Biochemist: The site on glycine cleavage system H protein puts greasy valine and phenylalanine side chains beside charged groups and exposed backbone. How does a minibinder cover the first without leaving the rest short of polar partners?

The target is: MTVKYTPDHEWIELTGDDDIATVGITQHAQDALGDVVFVDLPAVGATLEQKAIAGVVESVKAAADLYAPVSGSVIDVNEALRADPSLANSDPLGQGWFFKIKLSDRAQFDALLDGPAYEQLVQNS

The 63-residue starting binder is: SEEKEKELEYLENALERHIKRANKMLEAAKSGKKGKGFDPKDFAYTIKVIEKYKSYIEEVKRQ

Predicted starting complex, target first:
């Protein structure tokens, strides 16, 4: 199990050898956004390029684009999150996951920020 | 204040987007010919979102 991060405050977790990863927003992102009231998730079957817009997160304070951390194909979306967007606040690293993606380029994942690098980026912001 | 006006503008724009979303669902249900069929769960959820934005707008106005 390996977790990587983006400068746009997404996390991506790869648990097996099948190149299927789970994507969500970080604790910092949910805290900065405030109460999440609506999410727009990508379509299952969509092909995403790294850094393309995959969806939108709307809070009571702001709307933010959700970016694809890596290129790949969307294989699943979190319907529980669409029905209850507050999961992004209460459990952003767990039940508040957004979508699952099958990686098309593993090198993109390997180049993402690790935990210490992400924490340093947040501190410098 | 300028900050209060910006916050209200955001919230009112968000409210309008979701009202338009709800109206599109109703128009699709009336037509029966285009796009996805009417989903009562999506409509009910959109109404909840509208109510939540209305509540936040009222809260900001009372500040």
């Amino acid at each position: 199990m390996t977790v990587k991060y983006t400068p746009d405050h997404e996390w991506i977790e790869l648990t097996g050898d099948d190149d299927i990863a789970t994507v969500g927003i970080t604790q910092h992102a949910q805290d900065a956004l405030g109460d999440v009231v609506f999410v727009d998730l990508p379509a299952v079957g969509a092909t995403l390029e790294q850094k393309a817009i995959a969806g939108v997160v709307e809070s009571v304070k702001a709307a933010a684009d959700l970016y694809a951390p890596v290129s790949g194909s969307v294989i699943d979306v979190n319907e529980a999150l669409r029905a209850d967007p507050s999961l992004a606040n209460s459990d952003p690293l767990g039940q508040g996951w957004f979508f699952k993606i099958k990686l098309s380029d593993r090198a993109q994942f390997d180049a993402l920020l690790d935990g210490p690098a992400y924490e340093q980026l947040v501190q410098n912001s | 204040s300028e900050e209060k006006e910006k916050e209200l503008e955001y919230l009112e724009n968000a409210l309008e987007r979701h009202i338009k979303r709800a109206n599109k669902m109703l128009e699709a249900a009336k037509s029966g010919k285009k796009g996805k069929g009417f989903d009562p769960k999506d409509f009910a959820y959109t109404i909840k979102v509208i109510e939540k934005y209305k509540s936040y707008i009222e809260e900001v106005k009372r500040q």

Structural biologist: It approaches with two helices. All structures and outcomes here are computed, with effects drawn from comparing predicted interfaces rather than from measurement. Each candidate carries substitutions in the binder and is judged against the template, the best design so far.

Biochemist: What does T46→A/V49→A do in helix 2?

Structural biologist: T46 has no steady target contact, and V49 only grazes target V37. The predicted gain is large, and this becomes the template. A49 rests against target F38, while A46 makes no steady contact. Smaller side chains may let the helix sit closer, though this candidate cannot separate the two.

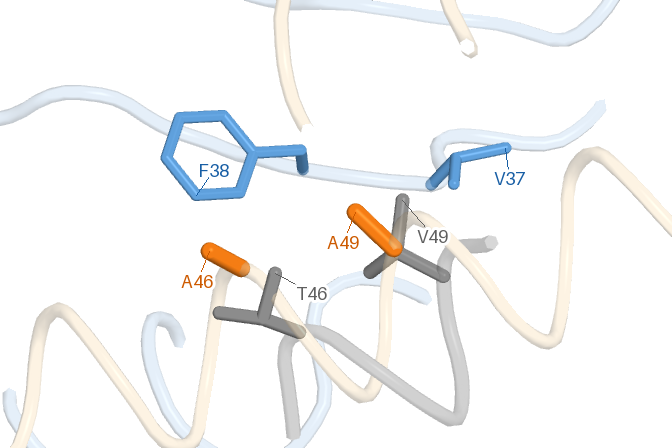
T46→A/V49→A near target V37 and F38, with old side chains gray, new ones orange and target residues blue. In every panel, a dashed line is a polar contact in that particular model; the text follows the consensus of the predictions, so the two can differ.

Biochemist: And M25→A/Y53→F?

Structural biologist: M25, in helix 1, is off the interface; Y53, in helix 2, lies against target V37 and hydrogen-bonds to target E58. The pair comes out ahead in the prediction and is carried forward. F53 keeps the V37 contact without the hydrogen bond, A25 touches nothing, and binder Y56 loses contact with V37. The hydroxyl seems dispensable, but either substitution could supply the gain.

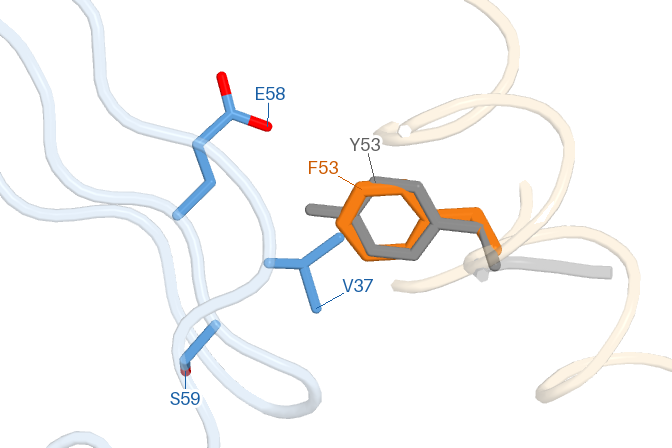
Y53→F beside target V37, E58 and S59.

Biochemist: What about A49→V?

Structural biologist: A49 sits against target F38. Restoring valine brings a large predicted loss, so alanine stays. Valine still meets F38, but binder Y45 moves from target A83 to target F38 and the V39 backbone. This isolates position 49, where extra bulk probably changes how the helix seats.

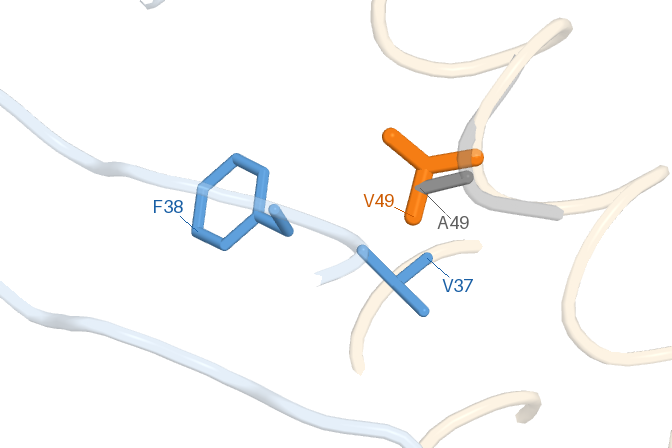
A49→V beside target V37 and F38.

Biochemist: How does Y10→L/Y56→F fare?

Structural biologist: Y10, in helix 1, hydrogen-bonds to the backbone of target S59 and A62 and lies along V60, K61 and A62. Y56, in helix 2, touches target V60. The candidate is strongly disfavored by the calculation. L10 has no steady contact, whereas F56 covers target V37 and V60, so I suspect the loss of Y10.

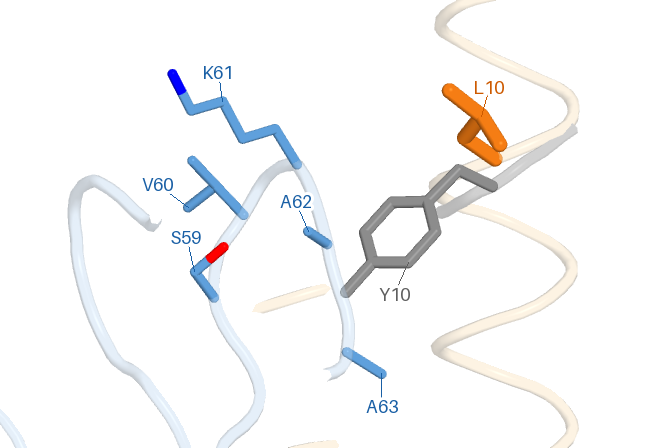
Y10→L by target S59 through A63.

Biochemist: And Y10→M alone?

Structural biologist: It replaces that same tyrosine on the target's S59 to A62 stretch. The predicted effect is strongly negative. Methionine touches only target K61, and its side chain cannot donate a hydrogen bond, suggesting that a greasy group is not enough here.

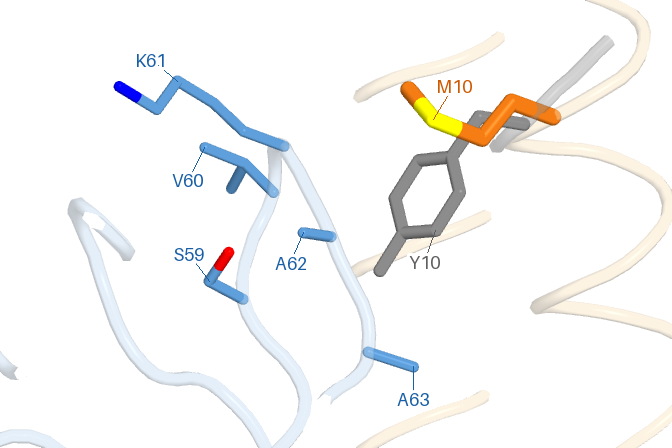
Y10→M by target S59 through A63.

Biochemist: What happens with H18→N?

Structural biologist: H18, in helix 1, contacts target F38 and E58 and hydrogen-bonds to the latter. Asparagine is favored by the calculation and joins the template. It keeps the hydrogen bond and gives up the packing. A compact amide may fit more easily than the ring, although the contacts alone don't explain the gain.

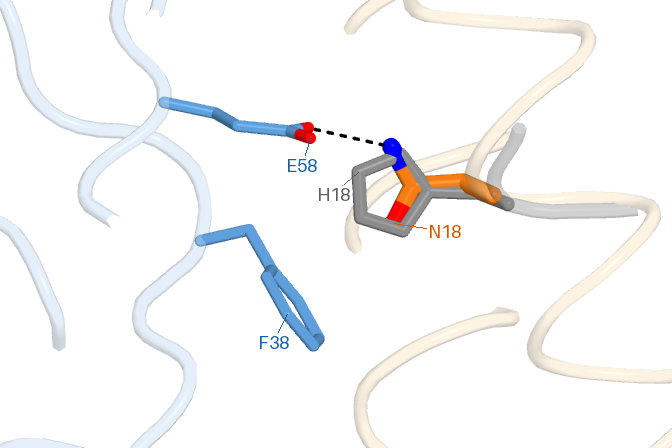
H18→N beside target F38 and E58.

Biochemist: What of E12→K/K48→N?

Structural biologist: E12, in helix 1, has no lasting partner, and K48, in helix 2, brushes target A83. The prediction is essentially unchanged, and the template stands. Neither new residue holds a contact, which may be why the charge changes matter little.

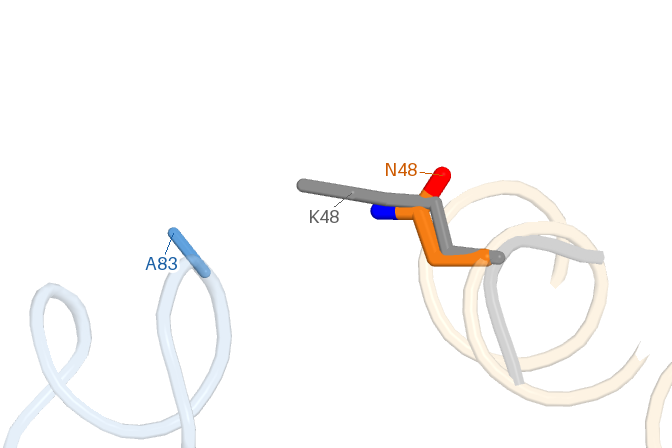
K48→N near target A83.

Biochemist: And A29→L?

Structural biologist: A29, in helix 1, lies away from the target. The candidate comes out about level and is not kept. Leucine doesn't reach the target either, so its added surface presumably has nothing to cover there.

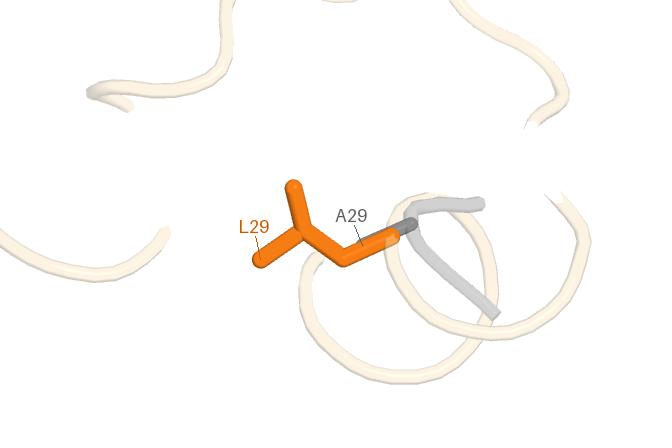
A29→L, with no target residue close enough to draw.

Biochemist: What does F53→N do?

Structural biologist: F53 leans on target V37 and S59. This candidate falls far behind in the prediction. Asparagine scarcely reaches V37, and binder Y10 loses a hydrogen bond that the template makes to the target A63 backbone. A short polar group probably covers the valine poorly.

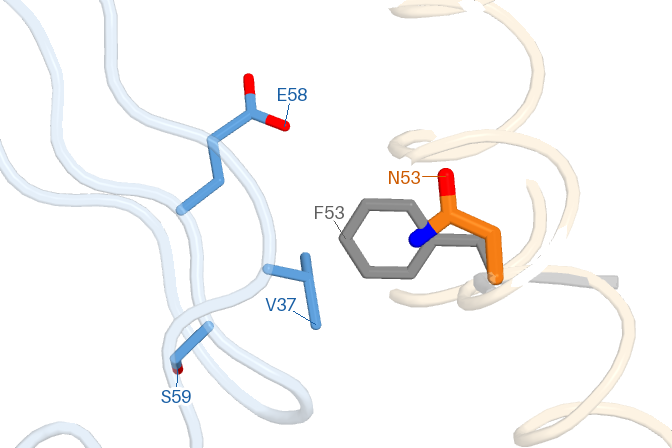
F53→N beside target V37, E58 and S59.

Biochemist: How about K48→W?

Structural biologist: K48 only skims target A83. The predicted loss is large. No reliable pose emerges, so I can't assign new contacts. Since asparagine is tolerated here, tryptophan's bulk is a likelier cause than the missing charge.

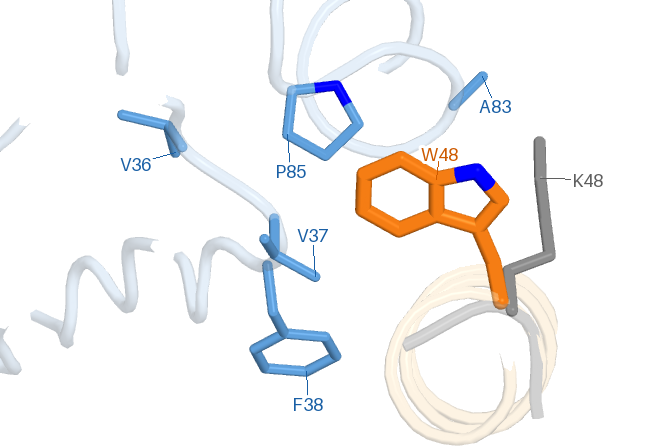
K48→W laid onto the template's pose, near target V37, F38, A83 and P85.

Biochemist: And Y10→H/E16→Q?

Structural biologist: In this template Y10 hydrogen-bonds to the backbone of target S59, A62 and A63 and lies along V60 to A62; E16, also in helix 1, has no steady partner. The predicted effect is neutral, leaving the template as it is. H10 keeps the S59 and A62 bonds and the K61 and A62 packing, while Q16 stays uninvolved. Binder L11 picks up target V60, and binder Y56 bonds to target D35. Another ring with a hydrogen-bond donor can apparently stand in for tyrosine.

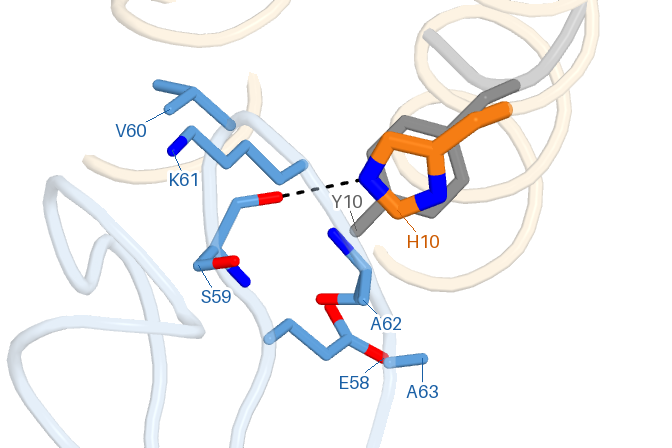
Y10→H by target E58 through A63.

Biochemist: What comes of R21→Y/F53→V?

Structural biologist: R21, in helix 1, lies on target F38 and forms a salt bridge with target E58; F53 covers target V37 and S59. The calculation strongly disfavors the pair. Y21 contacts F38 and E58, with a hydrogen bond replacing the salt bridge, and V53 retains only V37. The pose shifts: binder L11 and A14 meet target V60 and binder R17 presses against E58, while Y10 loses its hold on target S59, V60 and K61. Either substitution might cause that displacement.

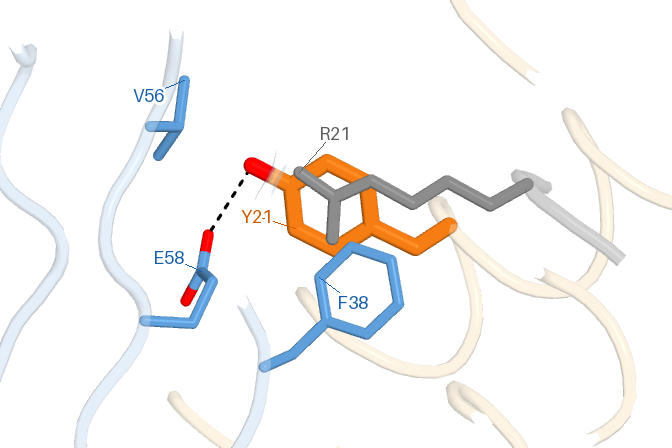
R21→Y near target F38, V56 and E58.

Biochemist: And A49→I?

Structural biologist: The alanine methyl meets target F38. Isoleucine comes out far behind in the prediction. It contacts target V37 instead, binder Y45 and K52 find new partners, and target R82 loses both its Y45 contact and its salt bridge with binder D39. As with valine, a branched side chain seems too large for the seat.

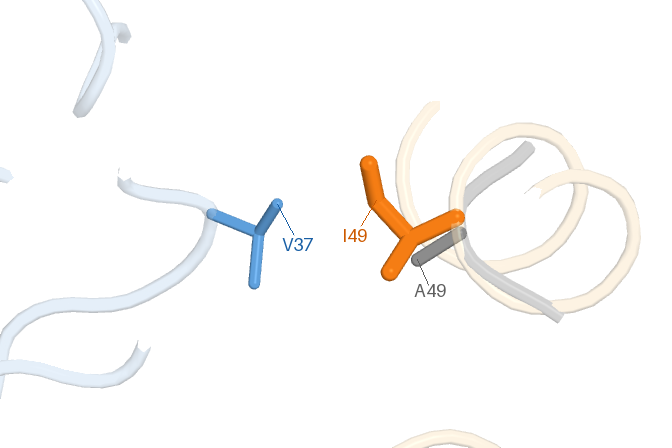
A49→I near target V37, with the old binder laid onto the new pose.

Biochemist: What about Y10→V/K41→E?

Structural biologist: Y10 holds the target backbone between S59 and A63, while K41, in helix 2, lightly touches target E79 and R82. The predicted effect is strongly negative. V10 reaches only target K61, and E41 has no steady contact. Binder L11 and Y56 gain the same contacts as in the histidine candidate, so the lost backbone bonds are the likely difference, though E41 may contribute.

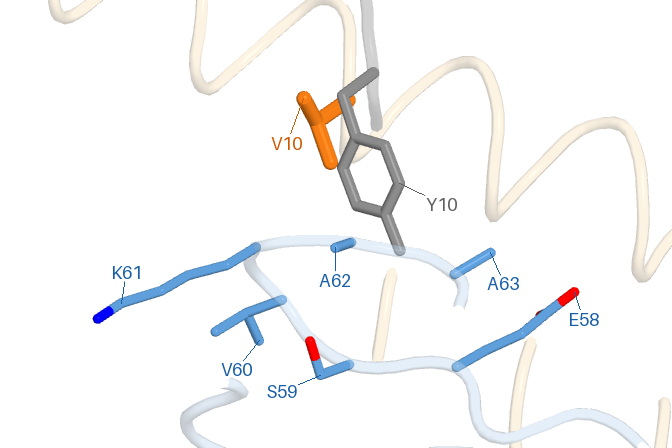
Y10→V by target E58 through A63.

Biochemist: How does N18→Q/K36→P compare?

Structural biologist: N18 hydrogen-bonds to target E58, and K36 sits in a binder loop without a target partner. The prediction is about even, so neither is adopted. Q18 trades the bond for contact with target F38, and P36 stays clear. The packing may offset the lost bond.

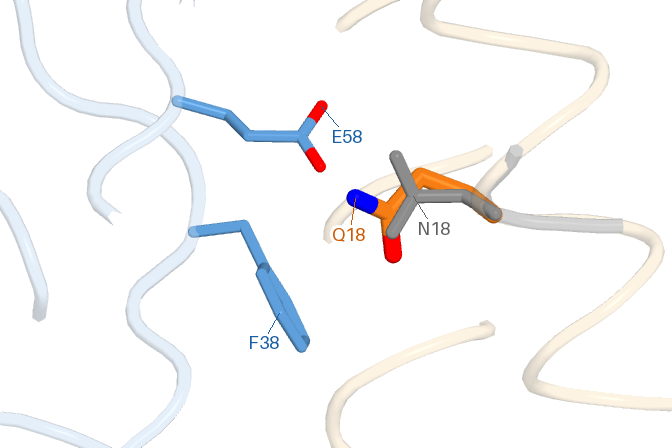
N18→Q beside target F38 and E58.

Biochemist: And D42→E/A46→Y in helix 2?

Structural biologist: D42 forms a salt bridge with target R82, and A46 just reaches target F38. The result is a predicted loss. E42 keeps the bridge and Y46 lies against F38, but binder D39 loses its own bridge to R82, while also leaving the like-charged target E79. The larger side chains may disturb this charged corner despite the added packing.

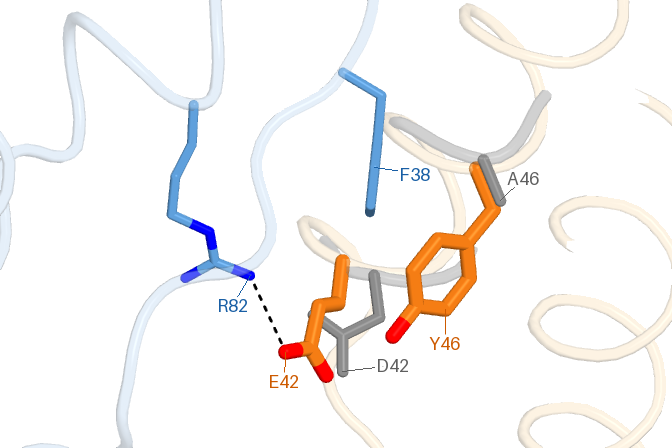
D42→E/A46→Y near target F38 and R82.

Biochemist: What does K41→W/Y56→N do?

Structural biologist: K41 grazes target E79 and R82, and in this template Y56 covers target V37 and V60. The candidate comes out behind in the prediction. W41 only brushes R82, and N56 hardly reaches V60. Uncovering the valines is a plausible cause, though it isn't isolated.

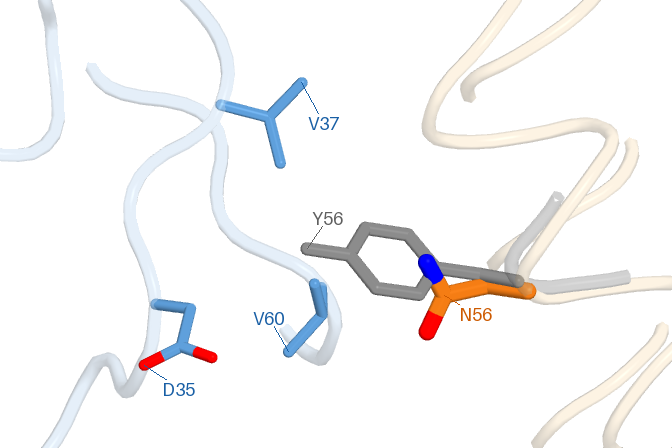
Y56→N near target D35, V37 and V60.

Biochemist: And L11→R/R21→L in helix 1?

Structural biologist: L11 skims target V60, while R21 rests on target F38 and pairs with target E58. The predicted loss is large, and the complex has no dependable pose. Removing the salt bridge or putting a charge beside the valine could each be responsible.

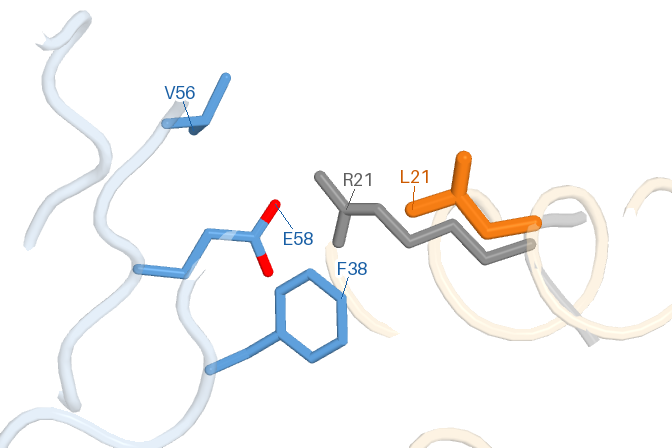
R21→L laid onto the template's pose, near target F38, V56 and E58.

Biochemist: Which design is best overall?

Structural biologist: The one carrying H18→N/M25→A/T46→A/V49→A/Y53→F, which is far ahead of the start in the prediction and has a confidently modelled interface.

Its sequence is: SEEKEKELEYLENALERNIKRANKALEAAKSGKKGKGFDPKDFAYAIKAIEKFKSYIEEVKRQ

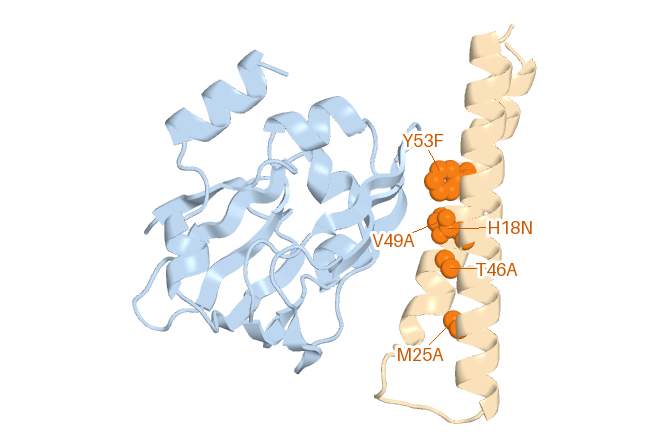
The final complex, with the target pale blue, the binder pale orange and side chains that differ from the start as orange spheres.

Biochemist: So what does this target want from a binder?

Structural biologist: The predictions favor a hydrogen-bonding ring, tyrosine or histidine, at binder position 10 against the target backbone around S59 and A62. They favor a small alanine at 49 against target F38, and aromatic rings at 53 and 56 over target V37 and V60, with binder K52 also on V37.

Polar partners surround that core. Target E58 takes binder R17, R21 and N18, though glutamine appears tolerated at 18. Target R82 takes binder D39 and D42, with Y45 alongside. Positions 17, 39, 45 and 52 are never varied, so their roles rest on modelled contacts alone.

The calculations disfavor aliphatic side chains at 10, branched ones at 49, asparagine at 53 and tryptophan at 48. Paired substitutions also caution against replacing R21, shrinking 53 or 56, or enlarging 42 and 46 together.